# Reading a Nanobody Interface, One Swap at a Time

The target is a WG repeat-containing protein from an unclassified Campylobacter; the sequence may be one domain of it.

Target sequence: MGLIAFKENRKIGFKNEKGDIVISCKYDEIWDNNKESMIKVMANNKFGFVDKKNEFSIPCQYDDVGIFSCDMVSVCKNQKWGVIDKKGKKIVDFIYDFIEYFSEDLAPVCINDKWHYINKSGKEVIKHDFDFAGHFNNGIAEVKKDGKKYFIDKNGLVVNHV

Starting nanobody, numbered sequentially along the chain: QVQLQESGGGLVQAGGSLRLSCAASGTISSFHSMGWYRQAPGKERELVAGIGSRGRTNYADSVKGRFTISRDNAKNTVYLQMNSLKPEDTAVYYCAVSWSFFPLSESEYDYWGQGTQVTVSS

A model of the two together, with the target as the first chain:
Amino acid sequence: MGLIAFKENRKIGFKNEKGDIVISCKYDEIWDNNKESMIKVMANNKFGFVDKKNEFSIPCQYDDVGIFSCDMVSVCKNQKWGVIDKKGKKIVDFIYDFIEYFSEDLAPVCINDKWHYINKSGKEVIKHDFDFAGHFNNGIAEVKKDGKKYFIDKNGLVVNHV
Amino acid sequence: QVQLQESGGGLVQAGGSLRLSCAASGTISSFHSMGWYRQAPGKERELVAGIGSRGRTNYADSVKGRFTISRDNAKNTVYLQMNSLKPEDTAVYYCAVSWSFFPLSESEYDYWGQGTQVTVSS
Repeated sequence: MGLIAFKENRKIGFKNEKGDIVISCKYDEIWDNNKESMIKVMANNKFGFVDKKNEFSIPCQYDDVGIFSCDMVSVCKNQKWGVIDKKGKKIVDFIYDFIEYFSEDLAPVCINDKWHYINKSGKEVIKHDFDFAGHFNNGIAEVKKDGKKYFIDKNGLVVNHV
Repeated sequence: QVQLQESGGGLVQAGGSLRLSCAASGTISSFHSMGWYRQAPGKERELVAGIGSRGRTNYADSVKGRFTISRDNAKNTVYLQMNSLKPEDTAVYYCAVSWSFFPLSESEYDYWGQGTQVTVSS
């Protein structure tokens, strides 16, 4: 059983499959791809989320948002990025210039033009500063430091990769 | 699911212009970055231009000053305006979109179009 979007008075709300209104019409836009439980929503140029599966909403309060991955999403207030979970609980305070999405339980983060990684608890891991940090895929990430691109594992060790 | 479709390719005389379009099914406003890549016969695919969600652009040195990337989130479309075309610009052009703010390489792009041929005659 899931939520179904409906529109009244140029606002969007959500009903259950029985036709009961679960979320009154209050959103200006939604981004529902029908394959994800977490739907990005916007009201008054602020972003939030609706969880169709659990009939839960994260209030529209963020200036910008990332995508949910590994049950985490980056969110922006006043040009700084933090992290919340699926219930809207703040995991990482709004201190980063950028937070990339989580992949394999790690996310690249940027502050003062330097990149490193955080885990899903918000702890900084891989004790190196990079010029750019890529996403982990199959245990390996591409990084750039001092003008050179190379690959690291999740422990930050340089690995040979094609 | 996101699908990308390029259009606007074709044959053009050197010094001429083309505008490529890339229409997305679904909304491209969910992606942080978009880009155009190209691949000439026998060569590796290379970045041509990238654009972020807030409009910051980057270009390959070979096209800087001649090509302009732009995006229109309301139309779910990204564009490449190509001016002062040269025979060296002949290639298949691919659009791509990324969840990353700063895709370091083509491996950081999540969805790709099928490509559109651009041929520049001398």

Every structure and every verdict on binding below is a prediction, drawn from the score of a modelled interface and not from a measurement.

## F101 and F102 in CDR3

How would you characterise the binding outcome of F101W plus S105R, two swaps in the binder's CDR3?

Prediction: impaired binding, plainly so. In the starting design, F101 packs on the target's W81, F98 and E100, and its backbone H-bonds to E100. W101 packs on the target's G66 and I67 instead, in a shifted pose. S105 gives up an H-bond to the target's E142, and R105 finds no steady partner. Tryptophan's extra bulk may not fit where phenylalanine did, but the two swaps can't be separated. The starting design remains the best design so far.

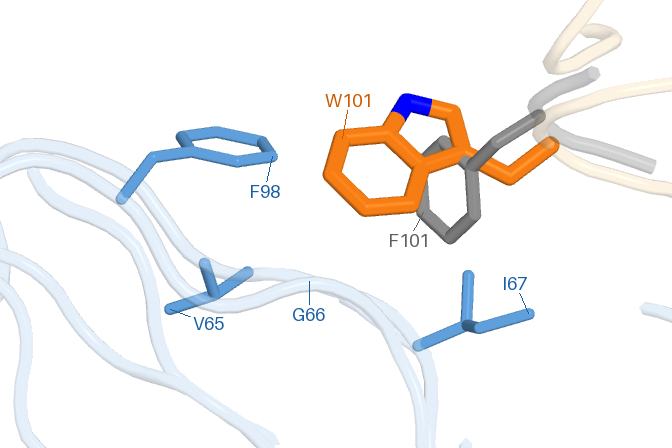
F101W, with the old side chain in gray, the new one in orange and target residues V65, G66, I67 and F98 in blue; the old binder is laid onto the new pose. Here and below, any dashes link polar atoms that lie close in one sampled model; some don't hold up in repeat predictions, and the text doesn't count them.

If you tried F101S alone, what would you anticipate for binding?

Prediction: a decline, and a large one. The model gives no trustworthy pose for S101, so its new contacts can't be read. What is at stake is F101's packing on W81, F98 and E100. Serine is small and polar, so it probably can't replace that aromatic surface. The starting design stays.

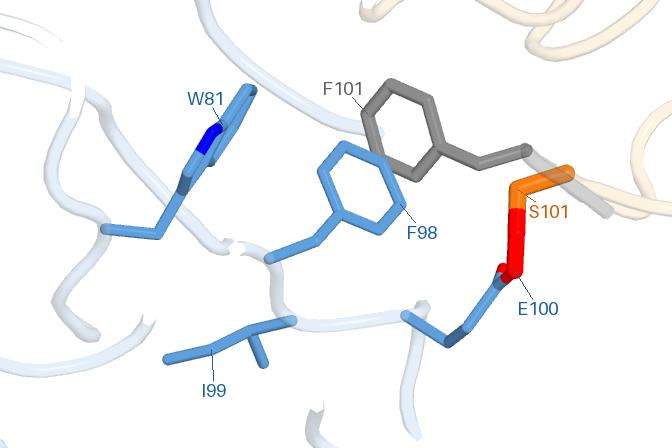
F101S beside target residues W81, F98, I99 and E100.

True or false: the F102N plus S105D variant outperforms the best design so far.

Prediction: false, it underperforms by a wide margin. F102 starts out packed on the target's F98, W115 and F132, with a backbone H-bond to E100, while S105 H-bonds to E142. Neither new residue is placed reliably. A likely reason is that polar asparagine suits this greasy patch poorly; D105 would also bring a negative charge near E142, which is negative too. Nothing is carried forward.

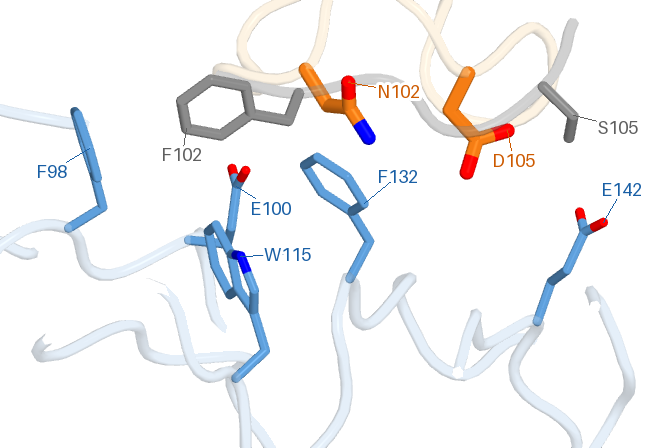
F102N and S105D laid onto the earlier design's pose, near target residues F98, E100, W115, F132 and E142.

Can you tell whether R54L, in CDR2, together with F102S, in CDR3, damages the interface?

Prediction: yes, binding likely suffers, and heavily. R54 has no steady target contact at this stage, whereas F102 packs on F98, W115 and F132. The variant's pose is too uncertain to interpret. Losing the aromatic ring at 102 is the more obvious suspect, though the pairing leaves that unproven. The starting design still leads.

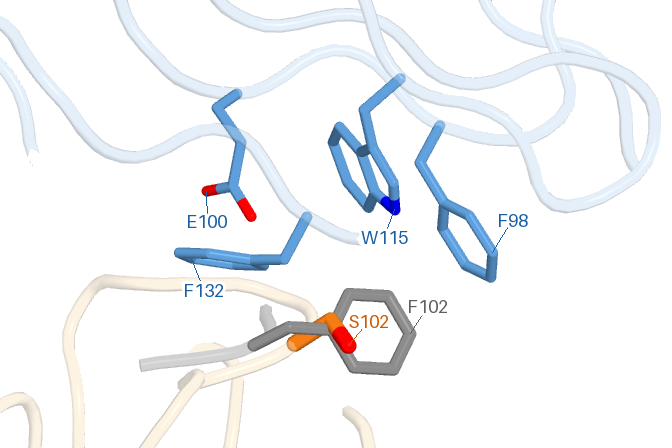
F102S beside target residues F98, E100, W115 and F132.

## The later part of CDR3, and S30

Does the S107T variant bind the target more tightly or more loosely than the best design so far?

Prediction: neither; it binds about as well. S107 has no steady contact with the target, and T107 only grazes E142. The swap adds one methyl group and keeps the hydroxyl, so a small effect is unsurprising. The starting design is kept.

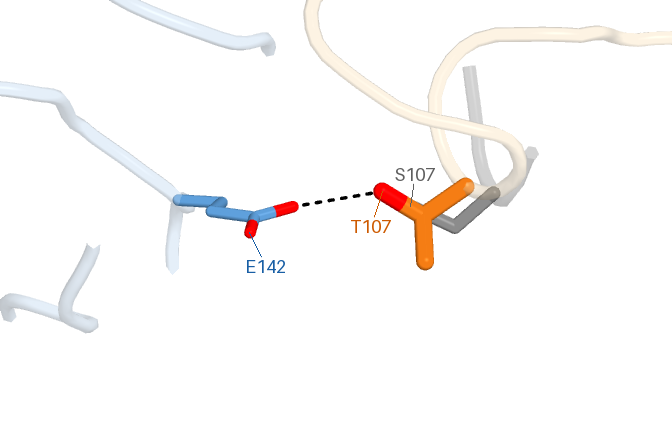
S107T beside target residue E142.

How would you characterise the outcome of E108D, also in CDR3?

Prediction: severely impaired binding. E108's side chain H-bonds to the target's H135, at both its side chain and its backbone. D108 has no dependable modelled position. Aspartate keeps the negative charge but is one carbon shorter, so it may fail to reach H135. E108 stays.

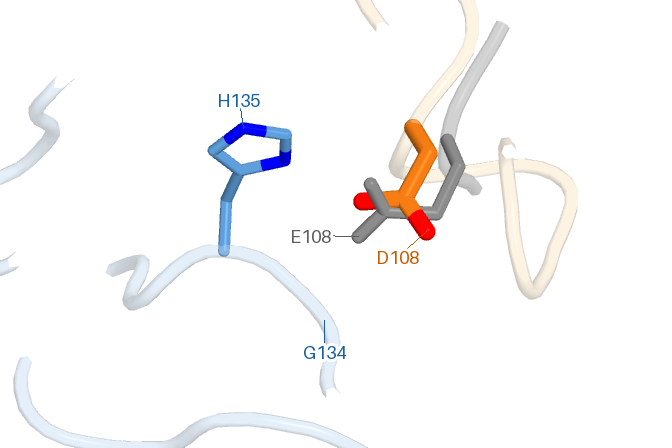
E108D beside target residues G134 and H135.

If you tried S30Q, in CDR1, with D110R, near the end of CDR3, what would you anticipate?

Prediction: essentially no change. S30 lightly touches the target's K40, while Q30 packs on W31. D110 brushes Y101, and R110 makes no steady contact. A modest gain on one side and a slight loss on the other may roughly cancel. Neither swap is carried forward.

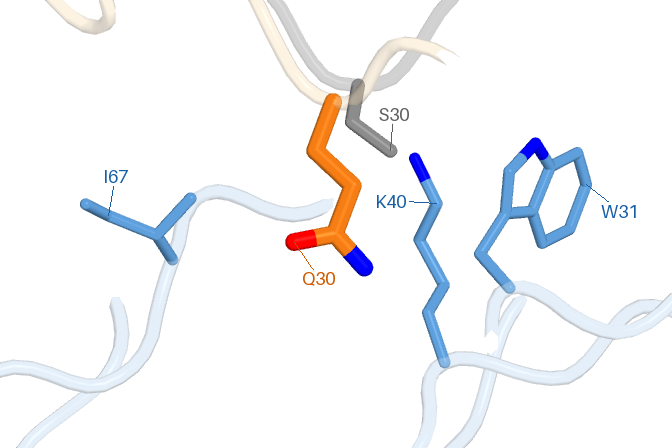
S30Q beside target residues W31, K40 and I67.

True or false: R56N, in CDR2, combined with F102W outperforms the best design so far.

Prediction: false, it falls far short. R56 has no steady contact here, and F102 still holds its place against F98, W115 and F132. The variant's pose can't be relied on. Tryptophan is aromatic like phenylalanine but larger, so a size mismatch is possible; R56N may also contribute. The starting design stays.

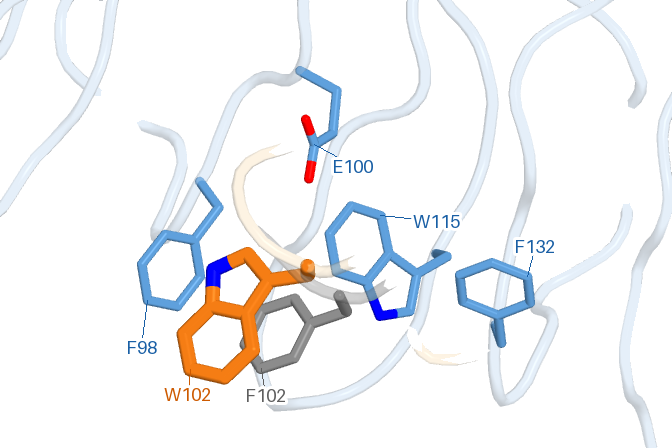
F102W beside target residues F98, E100, W115 and F132.

Does S105Q plus S107T damage the interface?

Prediction: yes, binding likely suffers, though not drastically. Q105 keeps the H-bond to E142 that S105 makes, and T107 has no steady contact. Nearby, L104 loses its packing on the target's V143. Because S107T alone changes little, S105Q is the likelier source, perhaps because its longer side chain disturbs its neighbor. The starting design is retained.

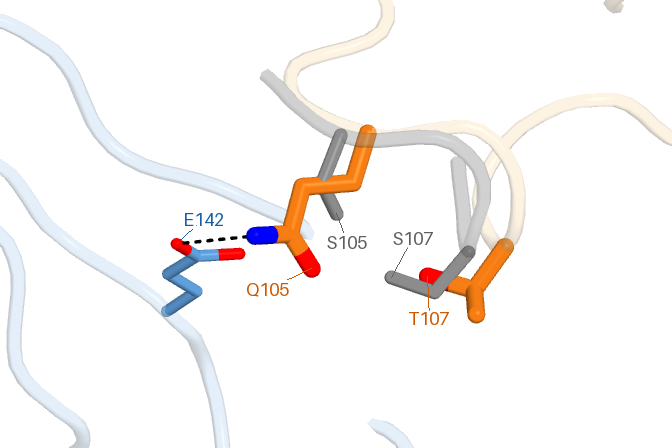
S105Q and S107T beside target residue E142.

## CDR2 and CDR1

Does S53G, in CDR2, make the binder hold the target more tightly or more loosely than the best design so far?

Prediction: more tightly. S53 has no steady target contact, and G53 itself only skims F98. The clearer change is next door, where R54 now packs on F98. Glycine is smaller and more flexible, which may let this loop settle closer. This single swap is carried forward, and the S53G variant becomes the best design so far.

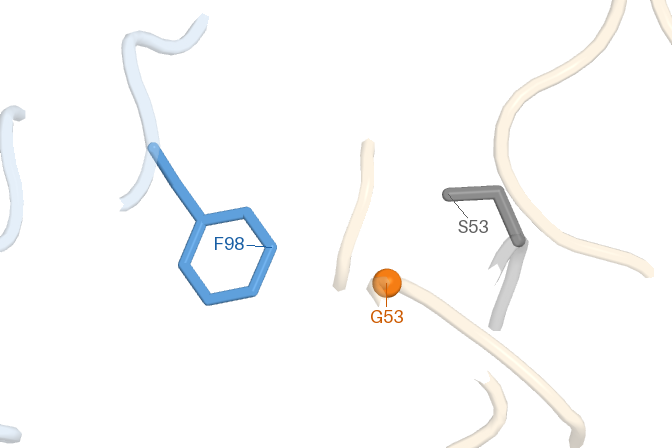
S53G beside target residue F98, with the old binder laid onto the new pose.

How would you characterise T27N plus H32K, both in CDR1?

Prediction: improved binding. T27 packs on the target's W31; N27 does too, and adds an H-bond to it. H32's side chain H-bonds to the backbone of V65. K32 keeps that bond and gains a salt bridge with D64, a natural match of positive and negative charge. S29 also gains an H-bond to K40, and S100 one to H135. The swaps share the credit, and both are carried forward.

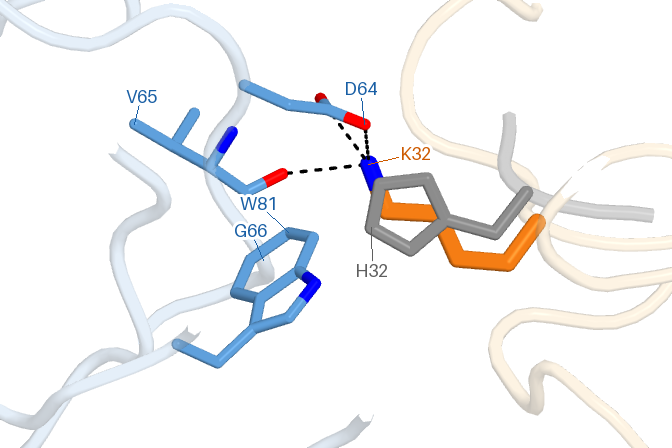
H32K beside target residues D64, V65, G66 and W81.

## CDR3 from S100 to E108

If you tried F102Y with L104K, what would you anticipate?

Prediction: a large decline. Y102 still packs on W115 and F132 but loses F98 and the backbone H-bond to E100. L104 packs on F132, A133, E142 and V143, with a backbone H-bond to K149; K104 retains only F132. Putting a charged side chain in a largely greasy pocket is a plausible cost, but the tyrosine could matter as well. Neither swap is kept.

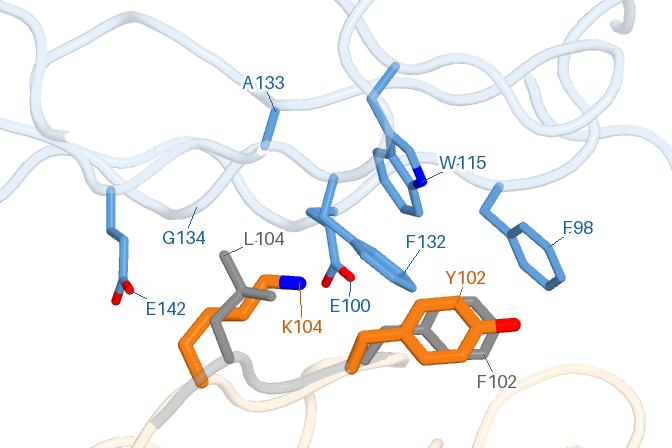
L104K and F102Y near target residues F98, E100, W115, F132, A133, G134 and E142.

True or false: S30N, in CDR1, with S100W, in CDR3, outperforms the best design so far.

Prediction: false, it does far worse. S30 H-bonds to K40, and S100 to H135. The model settles on no reliable placement for either replacement. Tryptophan is much bulkier than serine and may not fit at 100, though S30N can't be ruled out. Both serines stay.

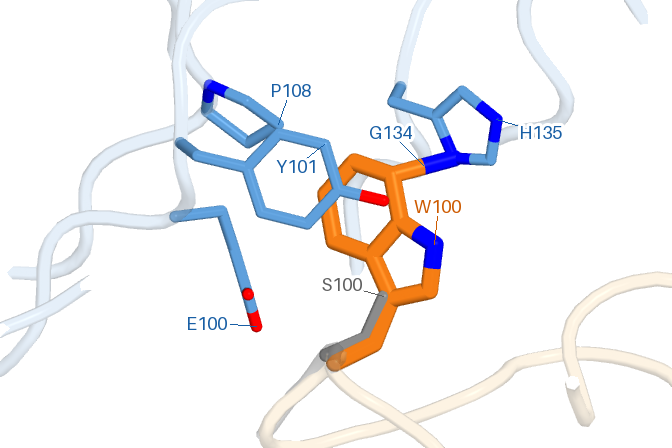
S100W near target residues E100, Y101, P108, G134 and H135.

Does F101M plus F102M damage the interface?

Prediction: yes, binding likely suffers badly. M101 keeps W81 and F98 but not its packing on E100; M102 keeps W115 and F132 but not F98. Both backbone H-bonds to E100 survive. Elsewhere, R54 loses a salt bridge with D97. Methionine is greasy but not aromatic, so greasiness alone may not be enough here. The phenylalanines remain.

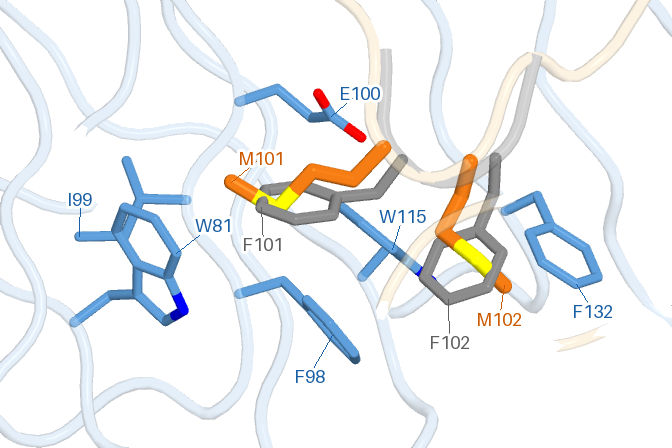
F101M and F102M near target residues W81, F98, I99, E100, W115 and F132.

Does S29V, in CDR1, with F102L bind more tightly or more loosely than the best design so far?

Prediction: more loosely, unfortunately, and by a lot. V29 still packs on W31 but loses S29's H-bonds to W31 and K40, as expected of a side chain with no polar group. L102 keeps W115, F132 and the backbone H-bond to E100, but not F98. L104 also loses its packing on V143 and its backbone H-bond to K149. The blame can't be divided, and neither swap is carried forward.

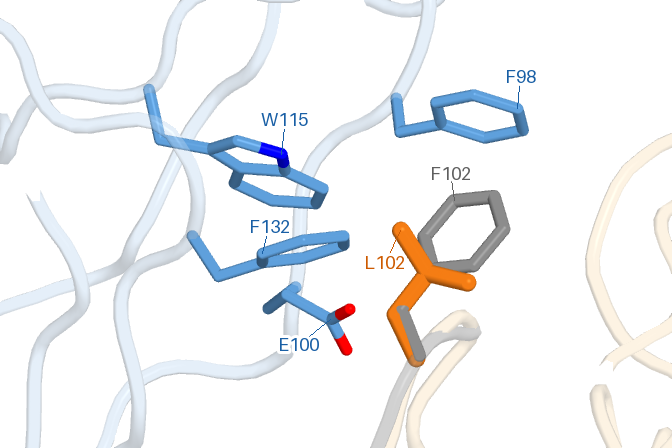
F102L beside target residues F98, E100, W115 and F132.

How would you characterise W99F plus E108Y?

Prediction: improved binding. F99 packs on I67 and Y101, just as W99 does. Y108 trades E108's H-bonds with H135 for packing on G134, H135 and E142, plus side-chain H-bonds to the backbone of H135 and E142. Tyrosine offers both a ring and a hydroxyl, which may explain the gain, but W99F could contribute. Both swaps join the best design so far.

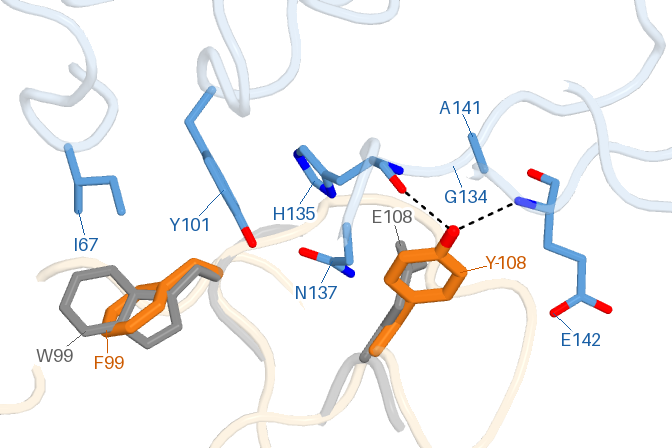
E108Y and W99F near target residues I67, Y101, G134, H135, N137, A141 and E142.

If you tried F101M with F102N, what would you anticipate?

Prediction: a large decline. M101 keeps W81, F98 and its backbone H-bond, but no longer packs on E100. N102 keeps only F132, having lost F98 and W115. L104 also drops its packing on A133 and E142. Asparagine's polarity is a poor match for those aromatic neighbors, though M101 shares the suspicion. The phenylalanines stay.

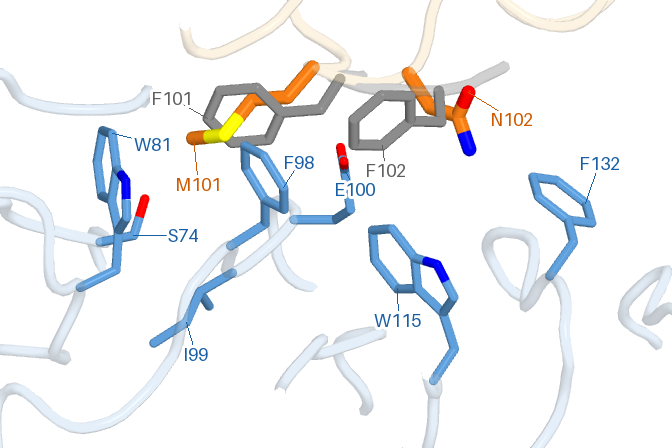
F101M and F102N near target residues S74, W81, F98, I99, E100, W115 and F132.

## S29 in CDR1

True or false: the S29Y variant outperforms the best design so far.

Prediction: false, the two tie. S29 packs on W31 and H-bonds to K40 through both side chain and backbone. Y29 gives these up, but packs on K40 and I67, and its side chain H-bonds to the backbone of M38. One set of contacts seems to make up for the other. S29 is kept.

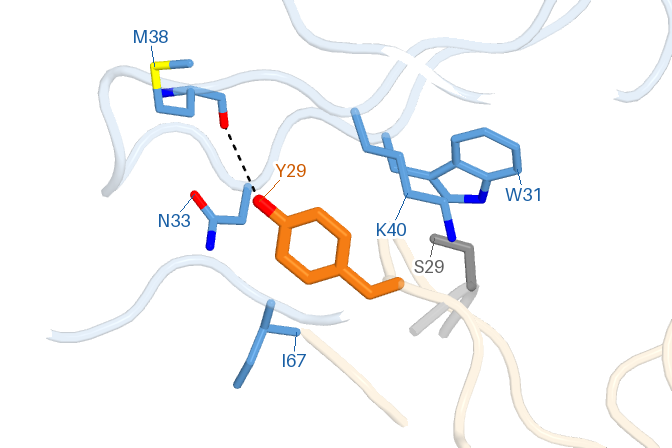
S29Y near target residues W31, N33, M38, K40 and I67.

## The final design

The overall best carries S53G, T27N, H32K, W99F and E108Y, and is predicted to bind far better than the starting design.

Final sequence: QVQLQESGGGLVQAGGSLRLSCAASGNISSFKSMGWYRQAPGKERELVAGIGGRGRTNYADSVKGRFTISRDNAKNTVYLQMNSLKPEDTAVYYCAVSFSFFPLSESYYDYWGQGTQVTVSS

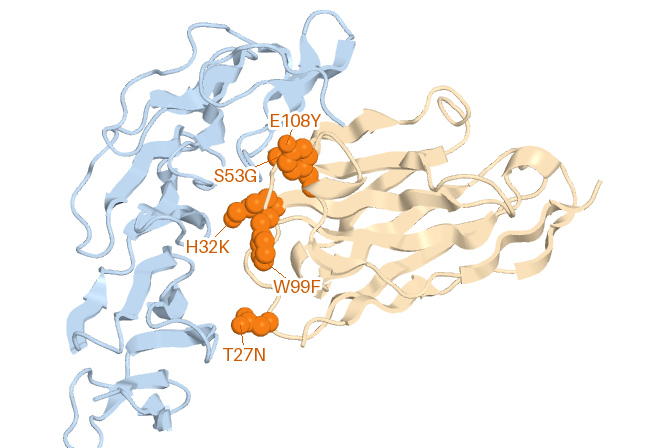
The whole final complex, with the target in pale blue, the binder in pale orange and the side chains that differ from the start as orange spheres.

## What this target wants from a binder

The predictions favor a CDR3 built around two phenylalanines. F101 faces W81, F98 and E100. Serine there is costly by itself, and tryptophan or methionine does poorly in company with other swaps. F102 faces F98, W115 and F132. Polar, aliphatic and other aromatic replacements all coincide with large predicted losses, though never as single swaps.

Beside them, L104 fills a mostly greasy pocket, where lysine looks risky. Position 105 favors a small, polar serine near E142; arginine, aspartate and glutamine all appear in weaker variants, always with a partner swap. Position 108 needs reach: aspartate alone fails badly in the model, while tyrosine belongs to an improved pair. A small serine at 100 seems safer than tryptophan, with the same caution about paired swaps.

In CDR1, the predictions favor lysine at 32, facing D64, and asparagine at 27, near W31, although the two were only tried together. Position 29 tolerates serine or tyrosine. In CDR2, glycine at 53 helps by itself, and the final model has R54 and R56 forming salt bridges with D97 and D113, so those positive charges look worth keeping.

Above all, avoid trading CDR3's aromatic packing for small or polar side chains.